# Antibody changes against a Strongyloidea WD domain, G-beta repeat protein

Target sequence (possibly one domain of the protein): MSQMFSDVFGEVLCAKASPFESSIILVGFSSGCLALYRLGQLNPATVLTPPSSSRKPVSSVEWSPISQSIMYSLHGYSRLLVWDLSMGRTPLAVNDLSQQIPARVVNTCIWLQKSENPSRSGIAYLALGLSSGKVEVHALETARAKKEGNLLSTLKALDE

Starting Fv (heavy chain H:, light chain L:, each numbered sequentially): VH: EVQLVESGGGLVQPGGSLRLSCAASGFTKPIKGMHWVRQAPGKGLEWVASINAKLGTAYYADSVKGRFTISADTSKNTAYLQMNSLRAEDTAVYYCARLRQSRTLPPVFAYWGQGTLVTVSS VL: DIQMTQSPSSLSASVGDRVTITCRASQSLADDLAWYQQKPGKAPKLLIYSADNLESGVPSRFSGSRSGTDFTLTISSLQPEDFATYYCQQFLILFRTFGEGTKVEIK

Predicted complex (target, then binder):
């Protein structure tokens, strides 16, 4: 099966399916836009336009491994945006990594390190691959995960 | 006519609790997002909390996190701010506010109530 | 956190004067800044959104501009009803922050 994405936003640079709802794909474009597609649908379910200061190619996207409405996008190899779809299309954060990291961030990896104690939530990590050849690993704040109903209902609420 | 009306302010001792209400009327749709902004006497404005009433998702300023809880009752078109463990620095006029209801306009506070005074004093 | 530094903290001017208020952001906001007017004992009122767009019903003597991280509110000809405190506010991110305010006094 192949999935077509709209070319109105520029080139597709990255895409990742939600770990919570595998029919939902987050796509990053060369224009700096993000789109959420439902597998098999031509038109996106929603489009996220970054602030104009972050309208640069989206080289990487990540889903939070613990909060189904939270996503990360890397713009222009230096700006990391954090989104919460349950609060609208305004980012939670715009992090200019060039202030702390003297290299371009060329890719990312996110994962959940589960606790050996099953009564404790794990720690989410974000690895940043740098143009210098180094990797920086950052622990993300573990928001106490609320089990949202599902991502589809969140997307529907966003459009209302 | 669009209106936001706060109530529930008053005098309370440090460590005490109060519950503020913000009733919305005149809007064409039930409340979805509601926000609290406060202003200490003679000081500037400080955002306090925001809620998506449909999903129950809420965010708080660090200064009140863990002590305040924002909630909403969509059937009454009303948002609430439960304030616990109150401190003298929580003394302020508390405003409720809403963003403009438009997909094409930016998310700015276009609607404000007149505020309710909370005084935390021994 | 995004800090908003507003200046001056207060000013006095005569009716008819041109008044300029400045707000500096601690990081780039692009155009994601709003201006509010607050009269004594009243709630804030939105004046300008997206740095330079006037809210409906706001007199044309008000204008906004941006240069980098510096934002300016200008009142081209101050009127008696413009006595108020003015606040800038960033809306780049969900965690909104306001400037400290500028009190405008009319002589």

All structures and outcomes here are computed predictions about the interface, not measurements.

## 1. L:Leu92→Val

Predicted binding after L:Leu92→Val is about the same. Both side chains at this CDR-L3 position rest against target Pro51 and Val94, so leucine's extra carbon seems to add little. The starting design remains the template for the next mutant.

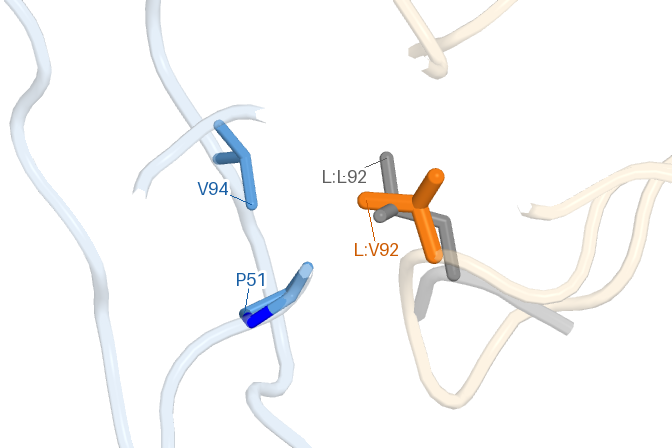
L:Leu92→Val beside target Pro51 and Val94, with the old side chain gray, the new one orange and target residues blue. Each close-up shows one of several predicted models, with close polar atoms joined by dashes; the text goes by what most predictions agree on, which may be fewer bonds.

## 2. L:Ala30→Gly

L:Ala30→Gly likely favors complex formation. The CDR-L1 alanine sits against target loop residues Ser52 and Ser53, whereas glycine only grazes Ser52. Reduced contact doesn't explain a gain by itself, but glycine may let the backbone settle more comfortably against that loop. The change enters the template.

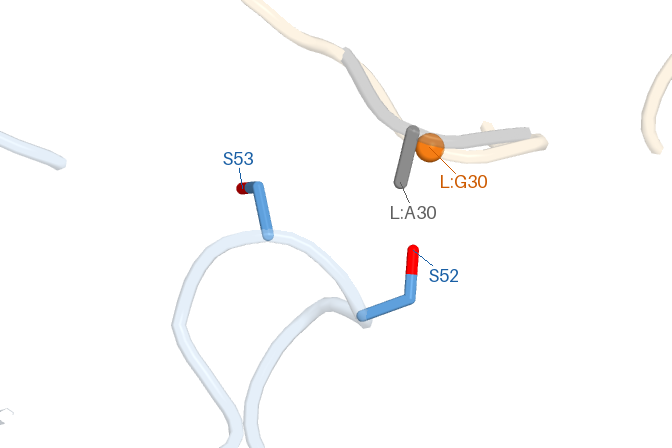
L:Ala30→Gly with target Ser52 and Ser53.

## 3. L:Leu92→Glu

With L:Leu92→Glu, binding would probably be improved. Glutamate keeps leucine's packing against target Pro51 and Val94, adding a hydrogen bond to Ser53 and a salt bridge to Arg79. Nearby, L:Asp32 and the L:Leu29 backbone gain hydrogen bonds to target Ser52, and L:Asp32 now leans on Pro51.

The site appears to suit a side chain with a nonpolar stem and a polar tip that reaches the surrounding partners. This mutant becomes the template.

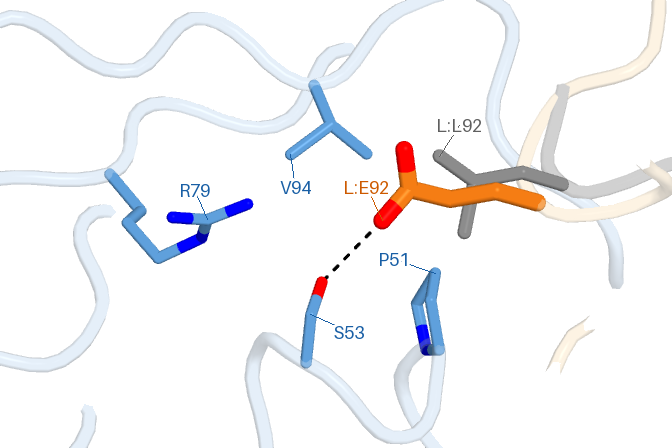
L:Leu92→Glu among target Pro51, Ser53, Arg79 and Val94.

## 4. L:Glu92→Val

Binding after L:Glu92→Val is predicted to be weaker. Valine still covers target Pro51 and Val94 but cannot bond with Ser53 or Arg79, and the L:Leu29 backbone loses its hydrogen bond to target Ser52. This supports the carboxylate as the source of glutamate's advantage, and the template keeps it.

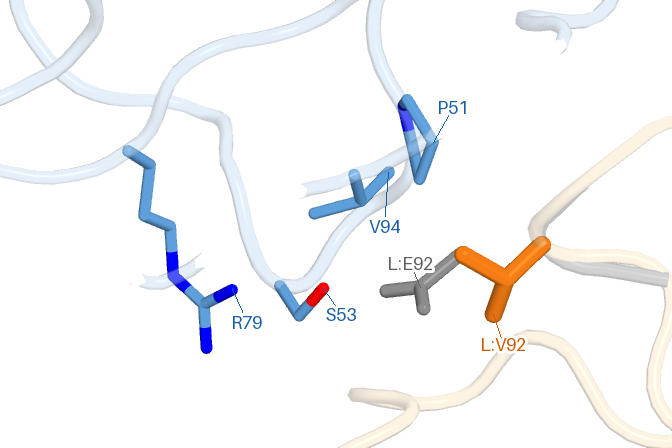
L:Glu92→Val with target Pro51, Ser53, Arg79 and Val94.

## 5. L:Asp31→Tyr

L:Asp31→Tyr likely disfavors complex formation. Either residue at this CDR-L1 position makes a backbone hydrogen bond to target Ser52, so the contacts don't account for the drop. The added bulk or lost negative charge might be responsible. Aspartate stays.

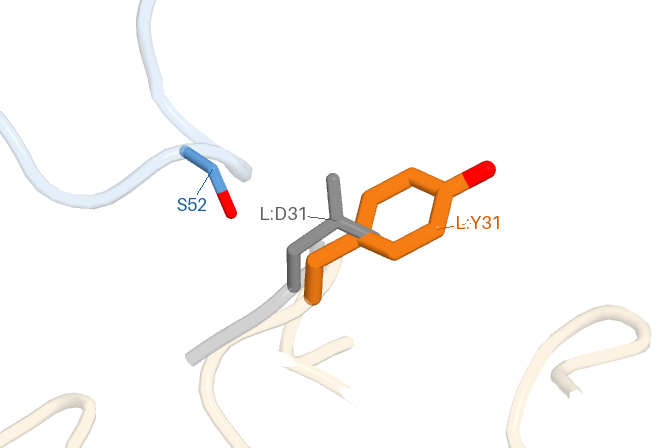
L:Asp31→Tyr next to target Ser52.

## 6. L:Asn53→Thr

If L:Asn53→Thr were made, binding would probably be more or less untouched. Neither residue at this CDR-L2 position holds a lasting contact with the target, so exchanging small polar side chains presumably matters little. The template is unchanged.

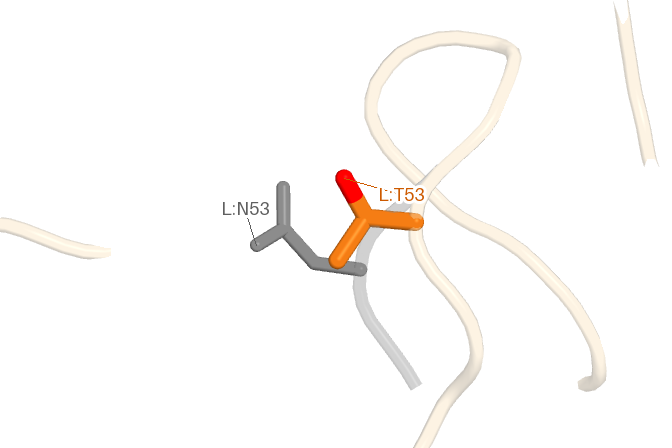
L:Asn53→Thr, with no target residue near enough to show.

## 7. L:Asp32→Val

Modelled binding after L:Asp32→Val is far weaker. The CDR-L1 aspartate lies against target Pro51 and hydrogen-bonds to the backbone and side chain of Ser52, while valine makes no persistent contact. L:Asp31 also loses its bond to target Ser52, and L:Glu92 its Ser53 bond and Val94 packing. A new backbone hydrogen bond from L:Ser28 to target Ser53 doesn't compensate.

L:Asp32 seems to anchor a polar network that a hydrocarbon side chain cannot sustain, and it remains in the template.

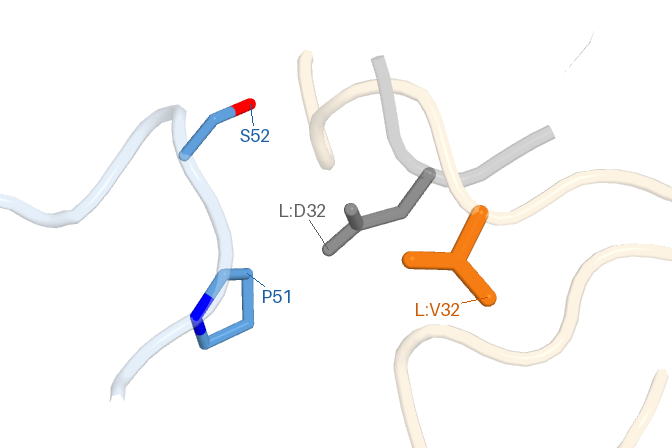
L:Asp32→Val with target Pro51 and Ser52.

## 8. L:Leu29→Ile

L:Leu29→Ile likely leaves complex formation essentially unaffected. Leucine's backbone hydrogen bond to target Ser52 gives way to glancing contact with Ser52 and Ser53, and L:Asp32 stops packing against target Pro51. Those particular contacts look dispensable here. The template retains leucine.

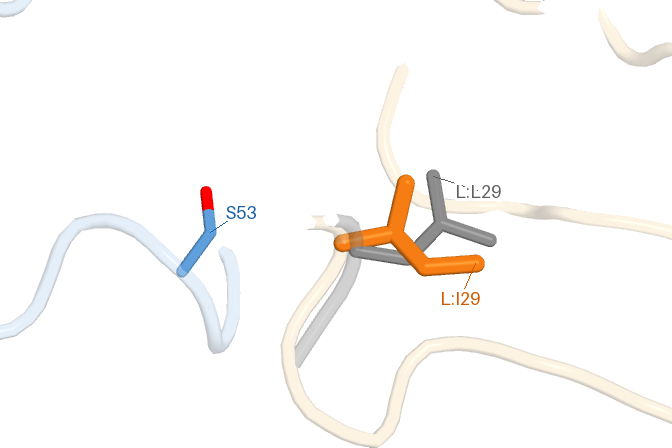
L:Leu29→Ile near target Ser53.

## 9. H:Leu99→Glu/H:Thr104→Ser/L:Asp31→Tyr

With H:Leu99→Glu/H:Thr104→Ser/L:Asp31→Tyr, binding would probably be compromised. Neither CDR-H3 position consistently touches the target before or after, and L:Tyr31 keeps the backbone bond to target Ser52. Elsewhere, H:Lys32 and H:Asn52 lose hydrogen bonds to the target backbone at Ala157 and Ser86, respectively. H:Leu55 trades target Thr154 for Met87, H:Thr57 gains a bond to the Ser86 backbone, and L:Leu94 picks up Thr90.

Since L:Asp31→Tyr is unfavorable alone, it may contribute, but the heavy-chain effects can't be separated out. This mutant is dropped.

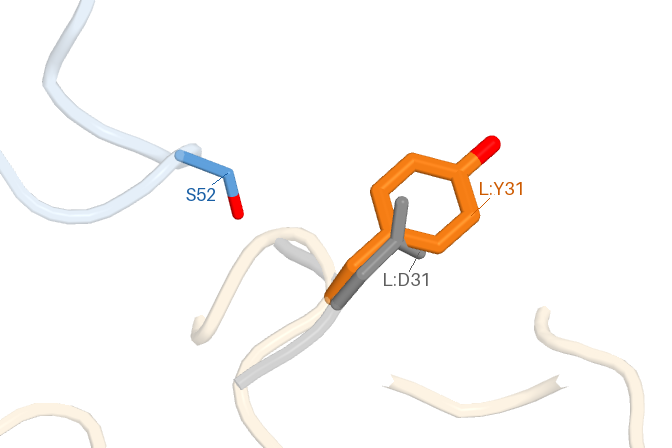
The L:Asp31→Tyr change of this mutant, with target Ser52.

## 10. H:Thr57→Val

Binding after H:Thr57→Val is expected to be weaker. Valine has nearly threonine's shape and preserves this CDR-H2 residue's packing against target Ser86 and Met87, but the hydrogen bond to Ser86 disappears. Because the swap simply replaces a hydroxyl with a methyl, that bond is the probable difference. Threonine stays.

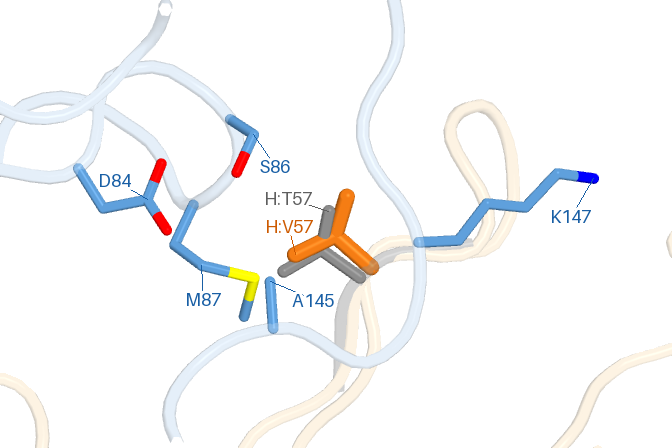
H:Thr57→Val with target Asp84, Ser86, Met87, Ala145 and Lys147.

## 11. H:Thr57→Lys/H:Tyr59→Asp/L:Leu29→Gln

H:Thr57→Lys/H:Tyr59→Asp/L:Leu29→Gln likely disfavors complex formation severely. The antibody can't be placed reliably on the target, so the new contacts are unknown. In the template, H:Thr57 engages target Ser86 and Met87, and the L:Leu29 backbone bonds to Ser52. H:Tyr59, in CDR-H2, hydrogen-bonds to target Asp84 while lying against Asp84, Met87 and Leu92.

Aspartate would remove that ring and put negative charge near target Asp84, and lysine may be too long for threonine's spot. No single change can be blamed, and none is kept.

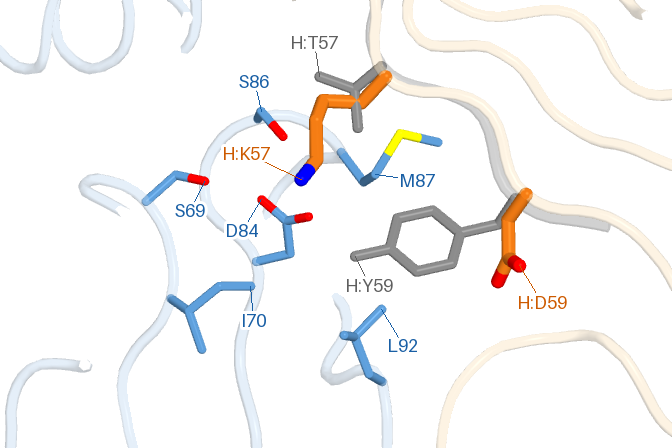
H:Thr57→Lys/H:Tyr59→Asp overlaid on the template's pose, with target residues including Asp84, Ser86, Met87 and Leu92.

## 12. L:Ile93→Thr

If L:Ile93→Thr were made, binding would probably be much as before. Both residues at this CDR-L3 position lie along the target strand at Leu92, Ala93 and Val94, suggesting that a smaller beta-branched side chain suffices. L:Asp32 and L:Glu92 lose packing against target Pro51 and Val94, respectively, perhaps offset by H:Arg103 no longer sitting close to the like-charged target Arg89. The template keeps isoleucine.

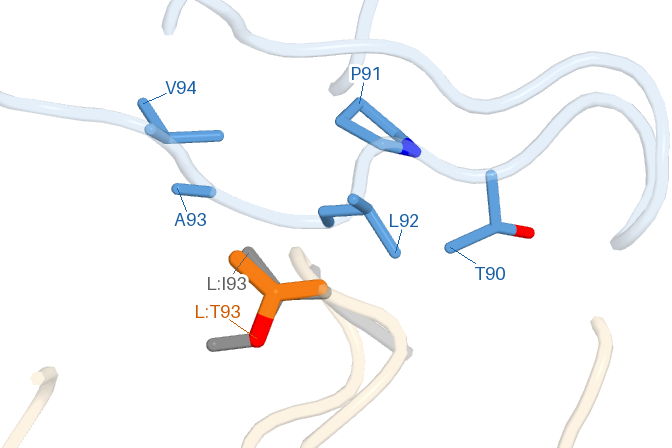
L:Ile93→Thr alongside target Thr90 through Val94.

## 13. H:Leu55→Thr/H:Thr104→Ser/L:Leu94→Val

Predicted binding after H:Leu55→Thr/H:Thr104→Ser/L:Leu94→Val is stronger. In CDR-H2, H:Thr55 gives up leucine's contact with target Thr154 but stays against Ser86 and adds a hydrogen bond to its backbone. In CDR-L3, L:Val94 retains the packing against target Met87 and Leu92 and the main-chain bond with Pro91, and now meets Thr90 too. H:Ser104, like the threonine before it, has no stable target contact.

H:Asn52 also gains packing against target Met87 and a bond to its backbone, and H:Lys32 bonds to the target Leu158 backbone. Smaller side chains may let this target loop sit closer, although the credit belongs to the set. All three changes enter the template.

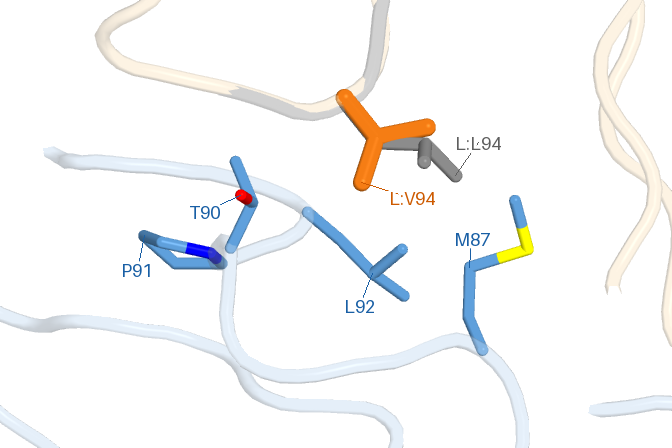
The L:Leu94→Val change with target Met87, Thr90, Pro91 and Leu92.

## 14. L:Phe95→Lys

L:Phe95→Lys likely has little effect on complex formation. The CDR-L3 phenylalanine touches target Leu92, while lysine finds no regular partner. The ring may be redundant because H:Tyr59, L:Ile93 and L:Val94 also cover that leucine. With nothing gained, phenylalanine stays.

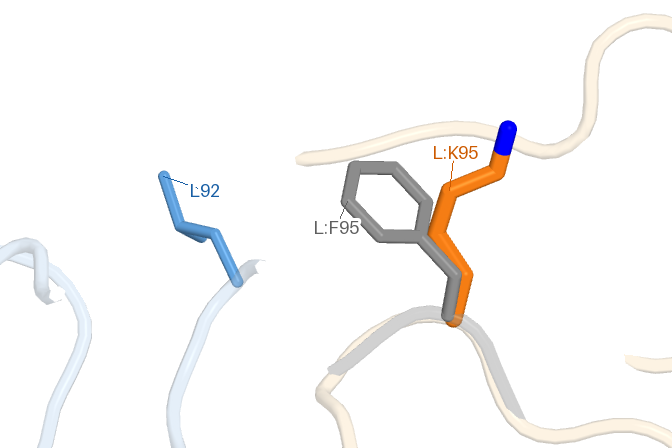
L:Phe95→Lys beside target Leu92.

## 15. H:Tyr59→Ser

With H:Tyr59→Ser, binding would probably be badly compromised. No trustworthy arrangement of the complex emerges, so serine's contacts can't be read. It keeps a hydroxyl, but presumably lacks the reach to bond with target Asp84 and the surface to cover Met87 and Leu92. Losing the tyrosine could therefore also explain mutant 11. The template keeps it.

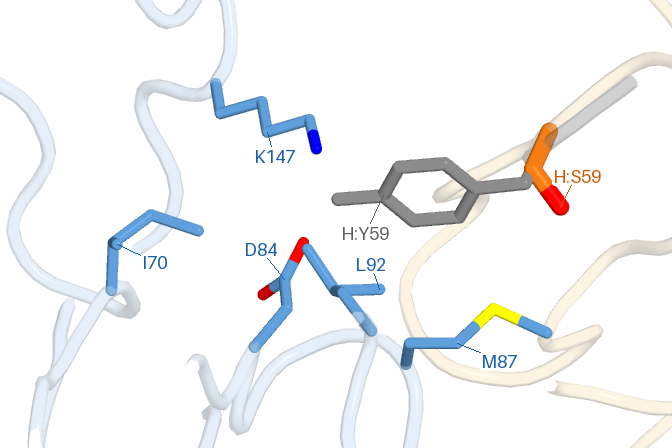
H:Tyr59→Ser overlaid on the template's pose, with target Ile70, Asp84, Met87, Leu92 and Lys147.

## 16. H:Thr55→Asn/L:Ser28→Ile/L:Leu29→Val

Computed binding after H:Thr55→Asn/L:Ser28→Ile/L:Leu29→Val is far weaker. H:Asn55 still bonds to the target Ser86 backbone but no longer packs there. In CDR-L1, L:Ile28 preserves a backbone bond to target Arg79, while L:Val29 loses the Ser52 bond and only brushes Ser52 and Ser53. H:Asn52 lets go of target Met87, and H:Lys32 loses its bond to the Ala157 backbone.

A similar loss at L:Leu29 is tolerated in mutant 8, which hints at the heavy-chain contacts, but these changes aren't tested separately. None is carried forward.

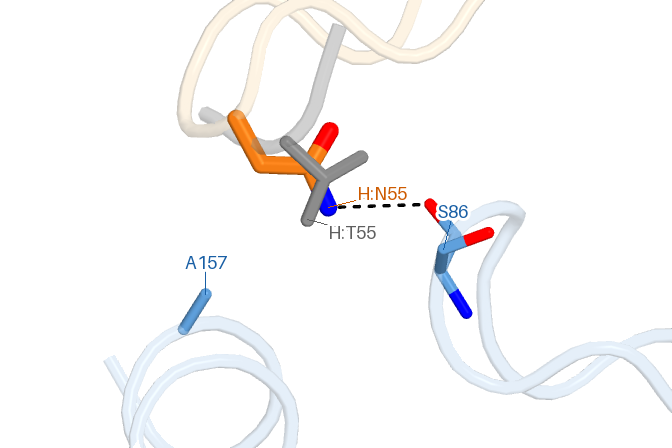
The H:Thr55→Asn change with target Ser86 and Ala157.

## The resulting design and the target's preferences

Mutant 13 is the best overall, with predicted binding far better than the start. It carries H:Leu55→Thr/H:Thr104→Ser/L:Ala30→Gly/L:Leu92→Glu/L:Leu94→Val, and its interface is modelled with confidence.

Final sequence: VH: EVQLVESGGGLVQPGGSLRLSCAASGFTKPIKGMHWVRQAPGKGLEWVASINAKTGTAYYADSVKGRFTISADTSKNTAYLQMNSLRAEDTAVYYCARLRQSRSLPPVFAYWGQGTLVTVSS VL: DIQMTQSPSSLSASVGDRVTITCRASQSLGDDLAWYQQKPGKAPKLLIYSADNLESGVPSRFSGSRSGTDFTLTISSLQPEDFATYYCQQFEIVFRTFGEGTKVEIK

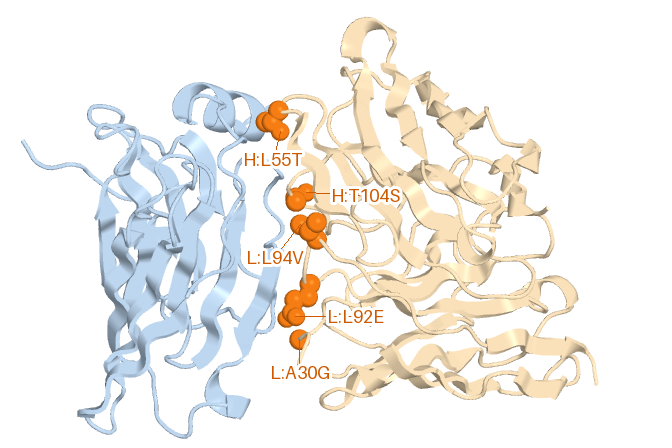
The whole final complex, with the target pale blue, the antibody pale orange and side chains that differ from the start as orange spheres.

Around target Pro51 to Ser53, the predictions favor acidic hydrogen-bonding side chains at L:Asp32 and L:Glu92, with the minimal L:Gly30 alongside. The glutamate's bond to target Ser53 persists in the final model, whereas its Arg79 salt bridge does not.

From target Asp84 to Val94, they favor the ring and hydroxyl of H:Tyr59, the small hydroxyl-bearing H:Thr57 and, as part of a combined change, compact H:Thr55 and L:Val94. H:Asn52 supports this patch, while H:Lys32 and H:Arg103 hold the target's acidic C-terminal end, though these three are never varied.

The predictions argue against replacing L:Asp32, L:Glu92 or H:Thr57 with a nonpolar residue such as valine, shrinking H:Tyr59, or putting tyrosine in place of L:Asp31.